# Reading a nanobody interface with a DUF4253 protein

The target is a DUF4253 domain-containing protein from Actinomycetes, possibly just one domain of it.

Target sequence: TPVGRWPCAAAARVARALVAHGTLRRPRVALVPAARSAGIPAAIGWTGTLASGAETEGYDSVLHSWEERFGTRVVALEPDVLHLSVPEPPRTAAQALPVAAEHYAFCPSVVRQGAGSLARYAREWLTGRSLWSFWWE

Starting nanobody: EVQLVESGGGLVQPGGSLRLSCVGSGRIFTYLSLGWYRQAPGQEPEFLARISFFTRTDYADSVKGRFTISRDLAKSTVYLQMDYLKPEDTAVYYCNAYDFQELTEAWGQGTQVTVSS

In silico complex, binder last:
Amino acid sequence: TPVGRWPCAAAARVARALVAHGTLRRPRVALVPAARSAGIPAAIGWTGTLASGAETEGYDSVLHSWEERFGTRVVALEPDVLHLSVPEPPRTAAQALPVAAEHYAFCPSVVRQGAGSLARYAREWLTGRSLWSFWWE
Amino acid sequence: EVQLVESGGGLVQPGGSLRLSCVGSGRIFTYLSLGWYRQAPGQEPEFLARISFFTRTDYADSVKGRFTISRDLAKSTVYLQMDYLKPEDTAVYYCNAYDFQELTEAWGQGTQVTVSS
């Protein structure tokens, strides 16, 4: 849709939907001094990736790459959950498969617990999807 | 747009159990928040249960411990298992979905549950 090409507007729509439909519990708005959306988790000391054993210094680079390639914005954070709006997602399963591998490296839980395979994840959870959500066990 | 069809309602005795089903068409269930509501005549609609696309569940206090929401992604179906039913549970039960891809909401037409007193 046309709105998906405007990252800030897409982020606002996704945030509103997450609040309205009970996905977030007691949500609060935060103003975070960060040069870009990708820097928000580090700026507030978010440690959700540590629960999975992932390196904290690595997730900043991944979020930055996705922001540049897909227009992603950090929409909501919980201690073990991260939601990103994605105005320009991969459009085919073939384009999505390398991105699914990136998701797996970033948050193995969503691939293992969500779809069970990279191919299914790419096709069903990434292709054309304007919201990427991550949860660490 | 997802279309929802409820089934499984009917007449049941107090203390009995019933399983409601809600089948979706039009989209796969990967980014849907799915829920159940009910409405008795002359009353406001009541939220009962919700399951998020990342498997978080919520229940209204009035049904916690008696009702269980679940889903089968392969069948595009969400379920509400209702145990220990009471006459107060008599209502029309509605399935609800929010599609986080399209940012749209859908409702089923409802199924009647009657718990005879």
């Amino acid at each position: 849709t046309p709105v998906g090409r405007w990252p800030c507007a897409a982020a606002a729509r996704v945030a509103r939907a997450l609040v309205a439909h009970g996905t977030l519990r007691r949500p609060r708005v935060a103003l975070v001094p960060a040069a870009r959306s990708a820097g928000i988790p580090a700026a507030i000391g978010w440690t959700g990736t540590l629960a999975s054993g992932a390196e904290t210094e690595g997730y900043d680079s991944v979020l930055h790459s996705w922001e540049e390639r897909f227009g992603t914005r950090v929409v909501a954070l919980e201690p073990d959950v991260l939601h990103l709006s994605v105005p320009e997602p991969p459009r085919t399963a073939a384009q999505a498969l390398p991105v699914a591998a990136e998701h797996y490296a970033f948050c193995p839980s969503v691939v293992r617990q969500g779809a069970g395979s990279l191919a299914r994840y790419a096709r069903e959870w990434l292709t054309g999807r304007s919201l990427w959500s991550f949860w660490w066990e | 747009e997802v279309q929802l069809v409820e089934s499984g309602g009917g007449l049941v005795q107090p203390g009995g159990s019933l399983r409601l089903s809600c089948v979706g068409s039009g989209r796969i269930f990967t980014y849907l928040s799915l829920g159940w509501y009910r409405q008795a005549p002359g009353q406001e609609p009541e939220f009962l249960a919700r399951i998020s696309f990342f498997t978080r569940t919520d229940y209204a206090d009035s049904v916690k411990g008696r009702f269980t929401i679940s889903r089968d992604l392969a069948k595009s179906t969400v379920y509400l298992q209702m145990d220990y039913l009471k006459p107060e549970d008599t209502a029309v039960y509605y399935c609800n979905a929010y599609d986080f891809q399209e940012l749209t909401e859908a409702w089923g037409q409802g199924t009647q549950v009657t718990v005879s007193s």

The site spans helical residues (Ala17, Leu18, His21, Trp125), strand residues (His83, Leu131, Ser133, Trp135) and loop residues (Gly22, Thr23, Arg25, Arg129). Numbering runs sequentially along each chain, with no antibody scheme. All structures and binding outcomes here are predictions, with no measurements behind them.

Each mutant is compared with the parent sequence, the best design so far. Edited residues always belong to the binder.

## CDR2 and CDR1

Problem: What does T55G do in CDR2?

Solution: Predicted affinity is essentially unchanged, so the parent sequence stays. Neither threonine nor glycine makes a steady target contact.

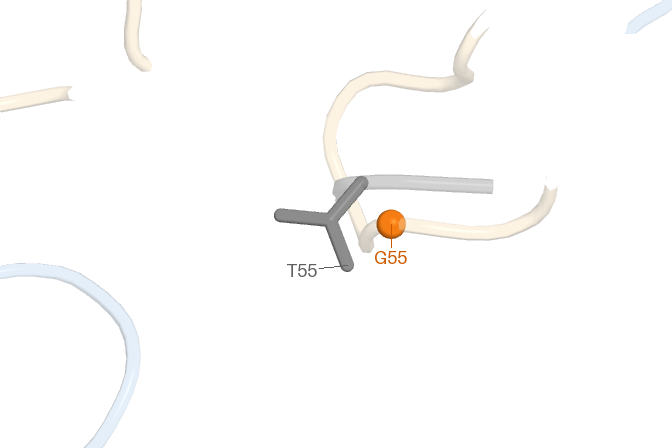
T55G, with the old side chain gray and the new orange; target residues, blue in close-ups, are too distant to be drawn. Dashes in these pictures mark polar contacts in a single prediction; the text goes by what most predictions agree on, which may be fewer bonds.

Problem: How does Y31T fare in CDR1?

Solution: Predicted affinity rises, and the edit is kept. Tyrosine hydrogen-bonds to the backbone of target Trp125 and Leu131. Threonine gives up those bonds but still lies against Trp125 and Arg129, and hydrogen-bonds to Arg129, including through its own backbone. The smaller residue may let the loop settle closer to that arginine.

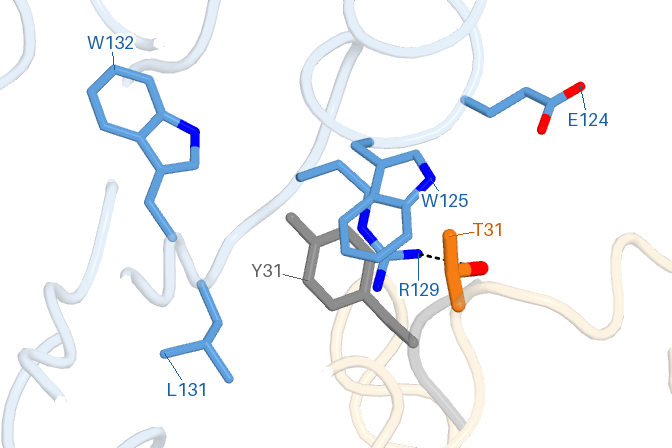
Y31T beside target Trp125, Arg129 and Leu131.

Problem: With Thr31 in place, what does T55G do?

Solution: The edit is computed to be favorable and joins the parent sequence. Position 55 still has no steady contact, while binder Phe100 loses contact with target His21. Glycine may ease the loop's shape, but the contacts do not explain the gain.

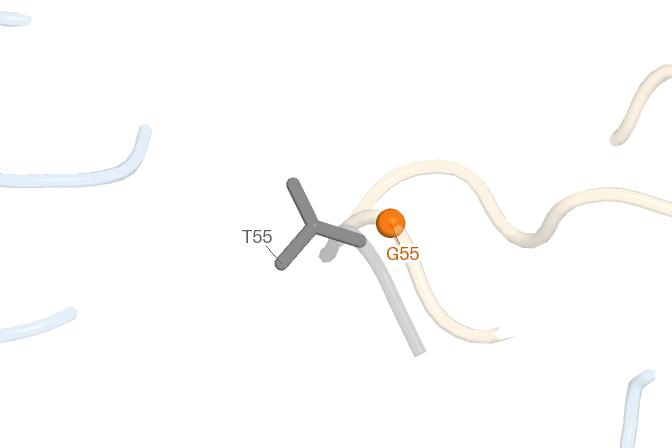
T55G, with no target residue near enough to draw.

## Around the target's His21 helix

Problem: What follows from F100Y in CDR3?

Solution: Predicted affinity falls sharply. Phenylalanine nestles among target Ala17, Leu18 and Leu131. Tyrosine keeps these, touches His21 and hydrogen-bonds to Thr23, but the backbone bond to Ser130 disappears. The extra hydroxyl may force the ring to sit differently in this largely nonpolar pocket.

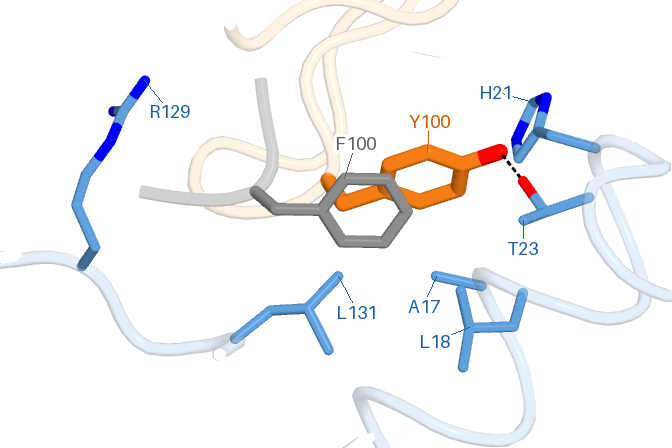
F100Y among target Ala17, Leu18, His21, Thr23 and Leu131.

Problem: How does Y98F in CDR3 compare?

Solution: This mutant is expected to be a weaker binder. Both rings rest against target Ala17 and His21, though binder Thr31 loses contact with target Trp125. The local contacts do not show why the hydroxyl matters.

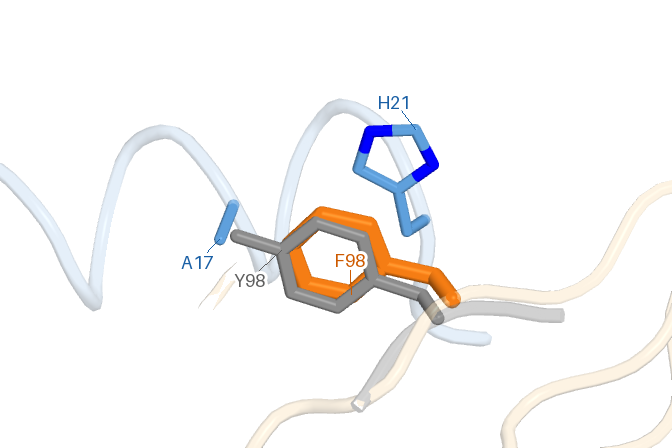
Y98F beside target Ala17 and His21.

Problem: What happens with R50Y in CDR2?

Solution: Predicted affinity decreases greatly. Arginine hydrogen-bonds to the backbone of target Ala20, His21 and Gly22, plausibly capping the helix end. The mutant has no reliable modelled pose, so its contacts are unknown.

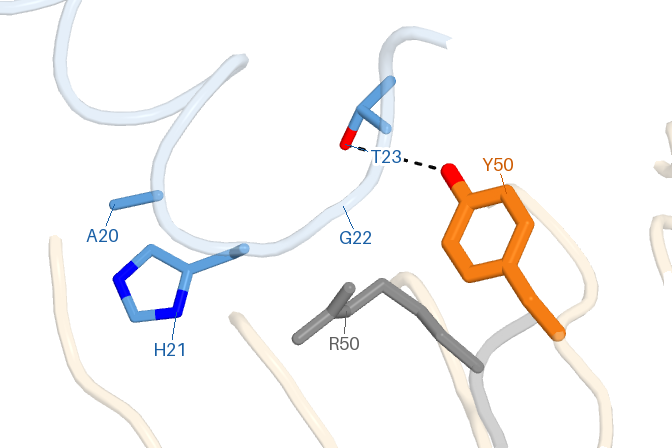
R50Y near target Ala20, His21, Gly22 and Thr23.

Problem: What is the effect of E105Q in CDR3?

Solution: It is computed to be unfavorable. Glutamate leans against target His21, whereas glutamine finds no steady partner. Binder Ser33 and Arg50 each lose a bond to the target backbone, so the negative charge may help organize this region.

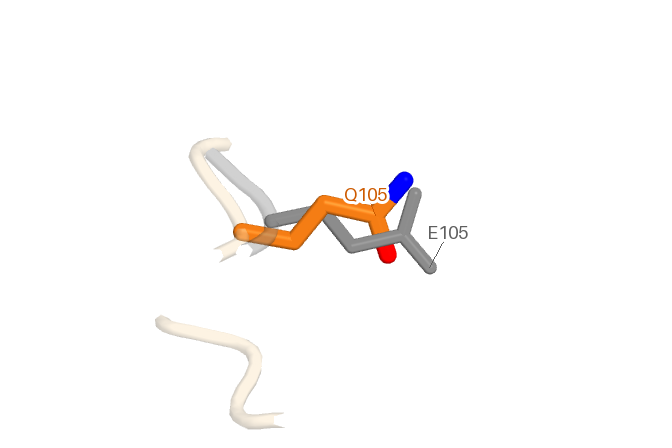
E105Q, with the old binder laid onto the new pose and no target residue near enough to draw.

Problem: Where does S33G in CDR1 lead?

Solution: Predicted affinity falls steeply. Serine hydrogen-bonds to the backbone of target His21, and glycine has no side chain to do so. Binder Arg56 also loses its salt bridge to target Asp80, suggesting that the small anchor steadies the wider interface.

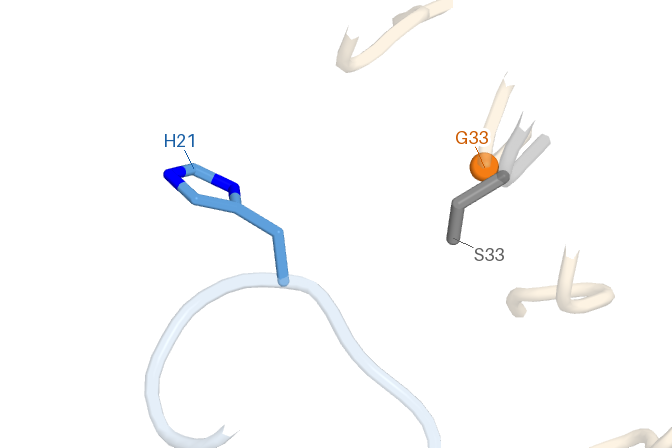
S33G beside target His21.

Problem: How does R50T fare?

Solution: The mutant is expected to be a much weaker binder. Threonine only grazes target His21 and Gly22, and arginine's backbone bonds vanish. Like R50Y, this suggests a need for arginine's reach and multiple hydrogen-bond donors.

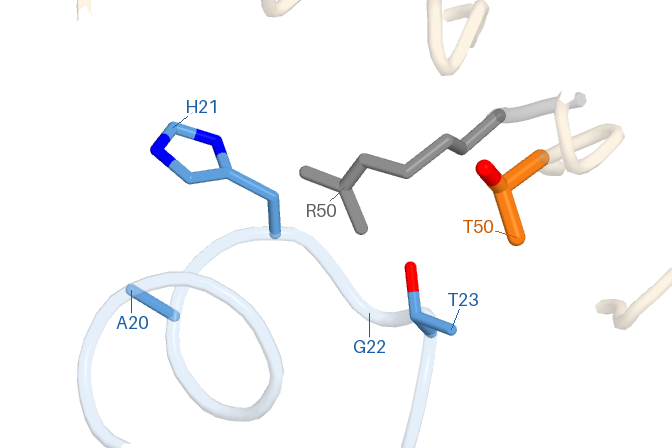
R50T near target Ala20, His21, Gly22 and Thr23.

Problem: What does Y98H do?

Solution: Predicted affinity decreases markedly. Histidine hydrogen-bonds to target His21 but leaves Ala17, while binder Thr31, Ser33 and Arg50 each lose a hydrogen bond. Taken with Y98F, this suggests that both tyrosine's larger ring and its hydroxyl contribute.

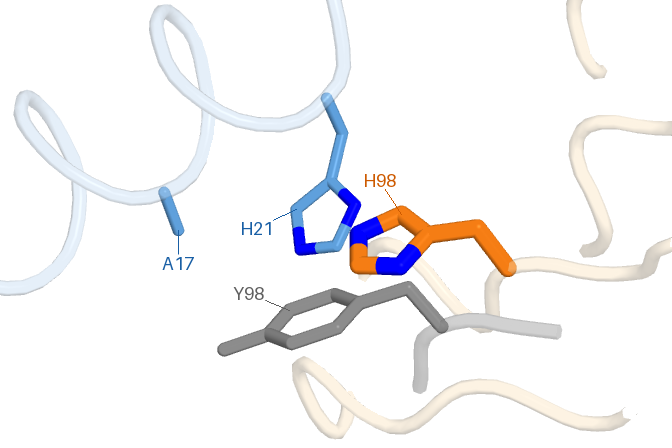
Y98H beside target Ala17 and His21.

Problem: What comes of N96R at the base of CDR3?

Solution: It is computed to be strongly unfavorable. Asparagine merely brushes target His21, and arginine hydrogen-bonds to it. However, binder Thr31 and Arg50 each lose a hydrogen bond, so the long, charged side chain probably displaces its neighbors.

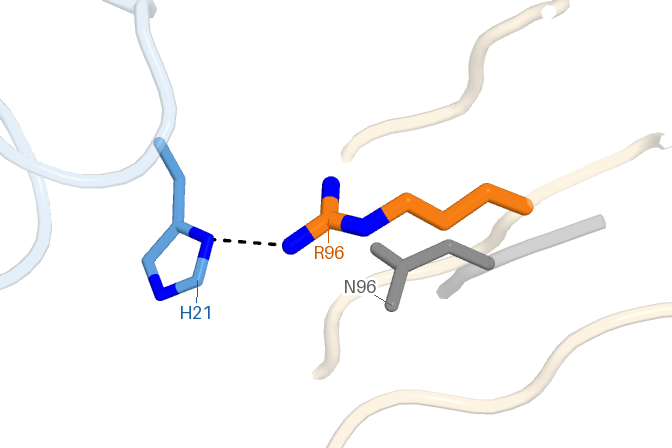
N96R beside target His21.

## Around target Trp125 and Leu131

Problem: How does F53M in CDR2 compare?

Solution: Predicted affinity falls. Phenylalanine covers target Trp125, Leu131 and Ser133, while methionine retains only Trp125. Binder Phe54 also loses target Val81 and His83. A flat ring seems to suit this strand surface better than a flexible chain.

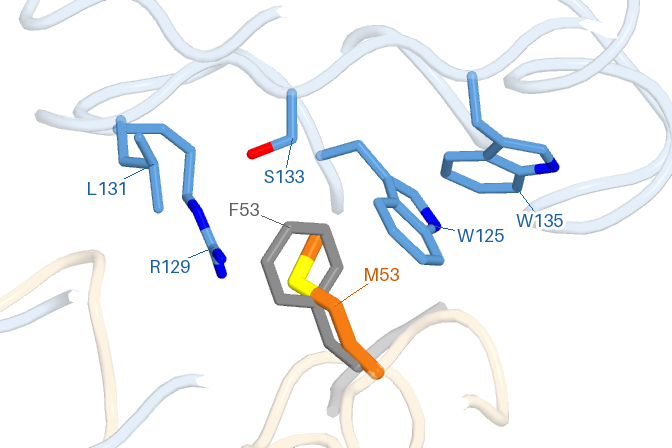
F53M near target Trp125, Leu131 and Ser133.

Problem: And F53H?

Solution: Predicted affinity increases, and the edit is carried forward. Histidine leaves target Trp125, stays against Leu131 and Ser133, and adds a hydrogen bond to Ser133. A polar ring plausibly suits this mixed surface. The pose also shifts, with binder Thr30 bonding to the backbone of target Glu124, so the gain may not be purely local.

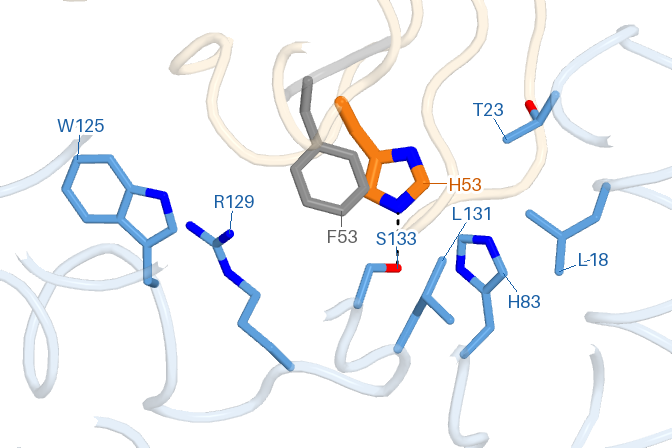
F53H near target Trp125, Leu131 and Ser133.

Problem: What does F100L do?

Solution: It is computed to be highly unfavorable. Leucine keeps target Ala17, Leu18 and Leu131 and adds His21, but binder Tyr98 loses Ala17 and Thr30 loses its bond to Glu124. Since tyrosine also fares poorly, the pocket appears to prefer phenylalanine's particular shape.

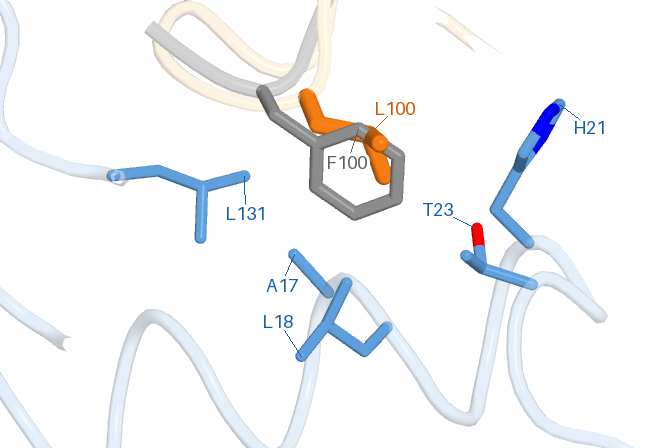
F100L among target Ala17, Leu18, His21 and Leu131.

Problem: How does I28T in CDR1 fare?

Solution: Predicted affinity holds about level, and the parent sequence stands. Isoleucine only skims target Glu124 and Arg129, and threonine skims Arg129 alone, so little seems to depend on this edge position.

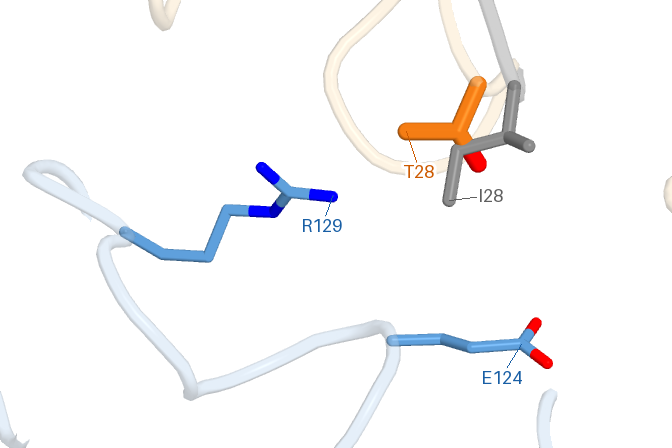
I28T near target Glu124 and Arg129.

## What the target wants

The best design, Y31T+F53H+T55G, has a confidently modelled interface and is expected to be a much stronger binder than the start.

Final sequence: EVQLVESGGGLVQPGGSLRLSCVGSGRIFTTLSLGWYRQAPGQEPEFLARISHFGRTDYADSVKGRFTISRDLAKSTVYLQMDYLKPEDTAVYYCNAYDFQELTEAWGQGTQVTVSS

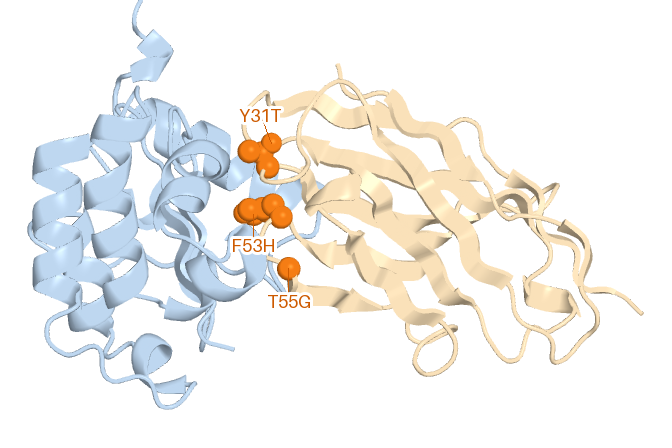
The final complex, with the target pale blue, the binder pale orange and the side chains that differ from the start as orange spheres.

Around the target's His21 helix, the predictions favor binder Arg50 for backbone hydrogen bonds, Tyr98 against Ala17 and His21, and Phe100 in the nonpolar pocket. They also favor keeping Ser33, Asn96 and Glu105 nearby. Elsewhere they prefer a small, polar Thr31 by target Arg129, the hydrogen-bonding ring of His53 at target Ser133, and Gly55 once Thr31 is present.

Several unedited binder residues complete the modelled interface. Aromatic Phe54 covers target Val81, His83 and Trp135. Arg56 and Asp58 form salt bridges with target Glu78 and Arg25, respectively, and Gln101 hydrogen-bonds to target Gly128 and Ser130.

The predictions argue against replacing Arg50, reshaping the rings at 98 and 100, or trading the ring at 53 for a flexible chain. They also caution against chasing single hydrogen bonds near target His21: F100Y, Y98H and N96R each gain one there while disrupting others.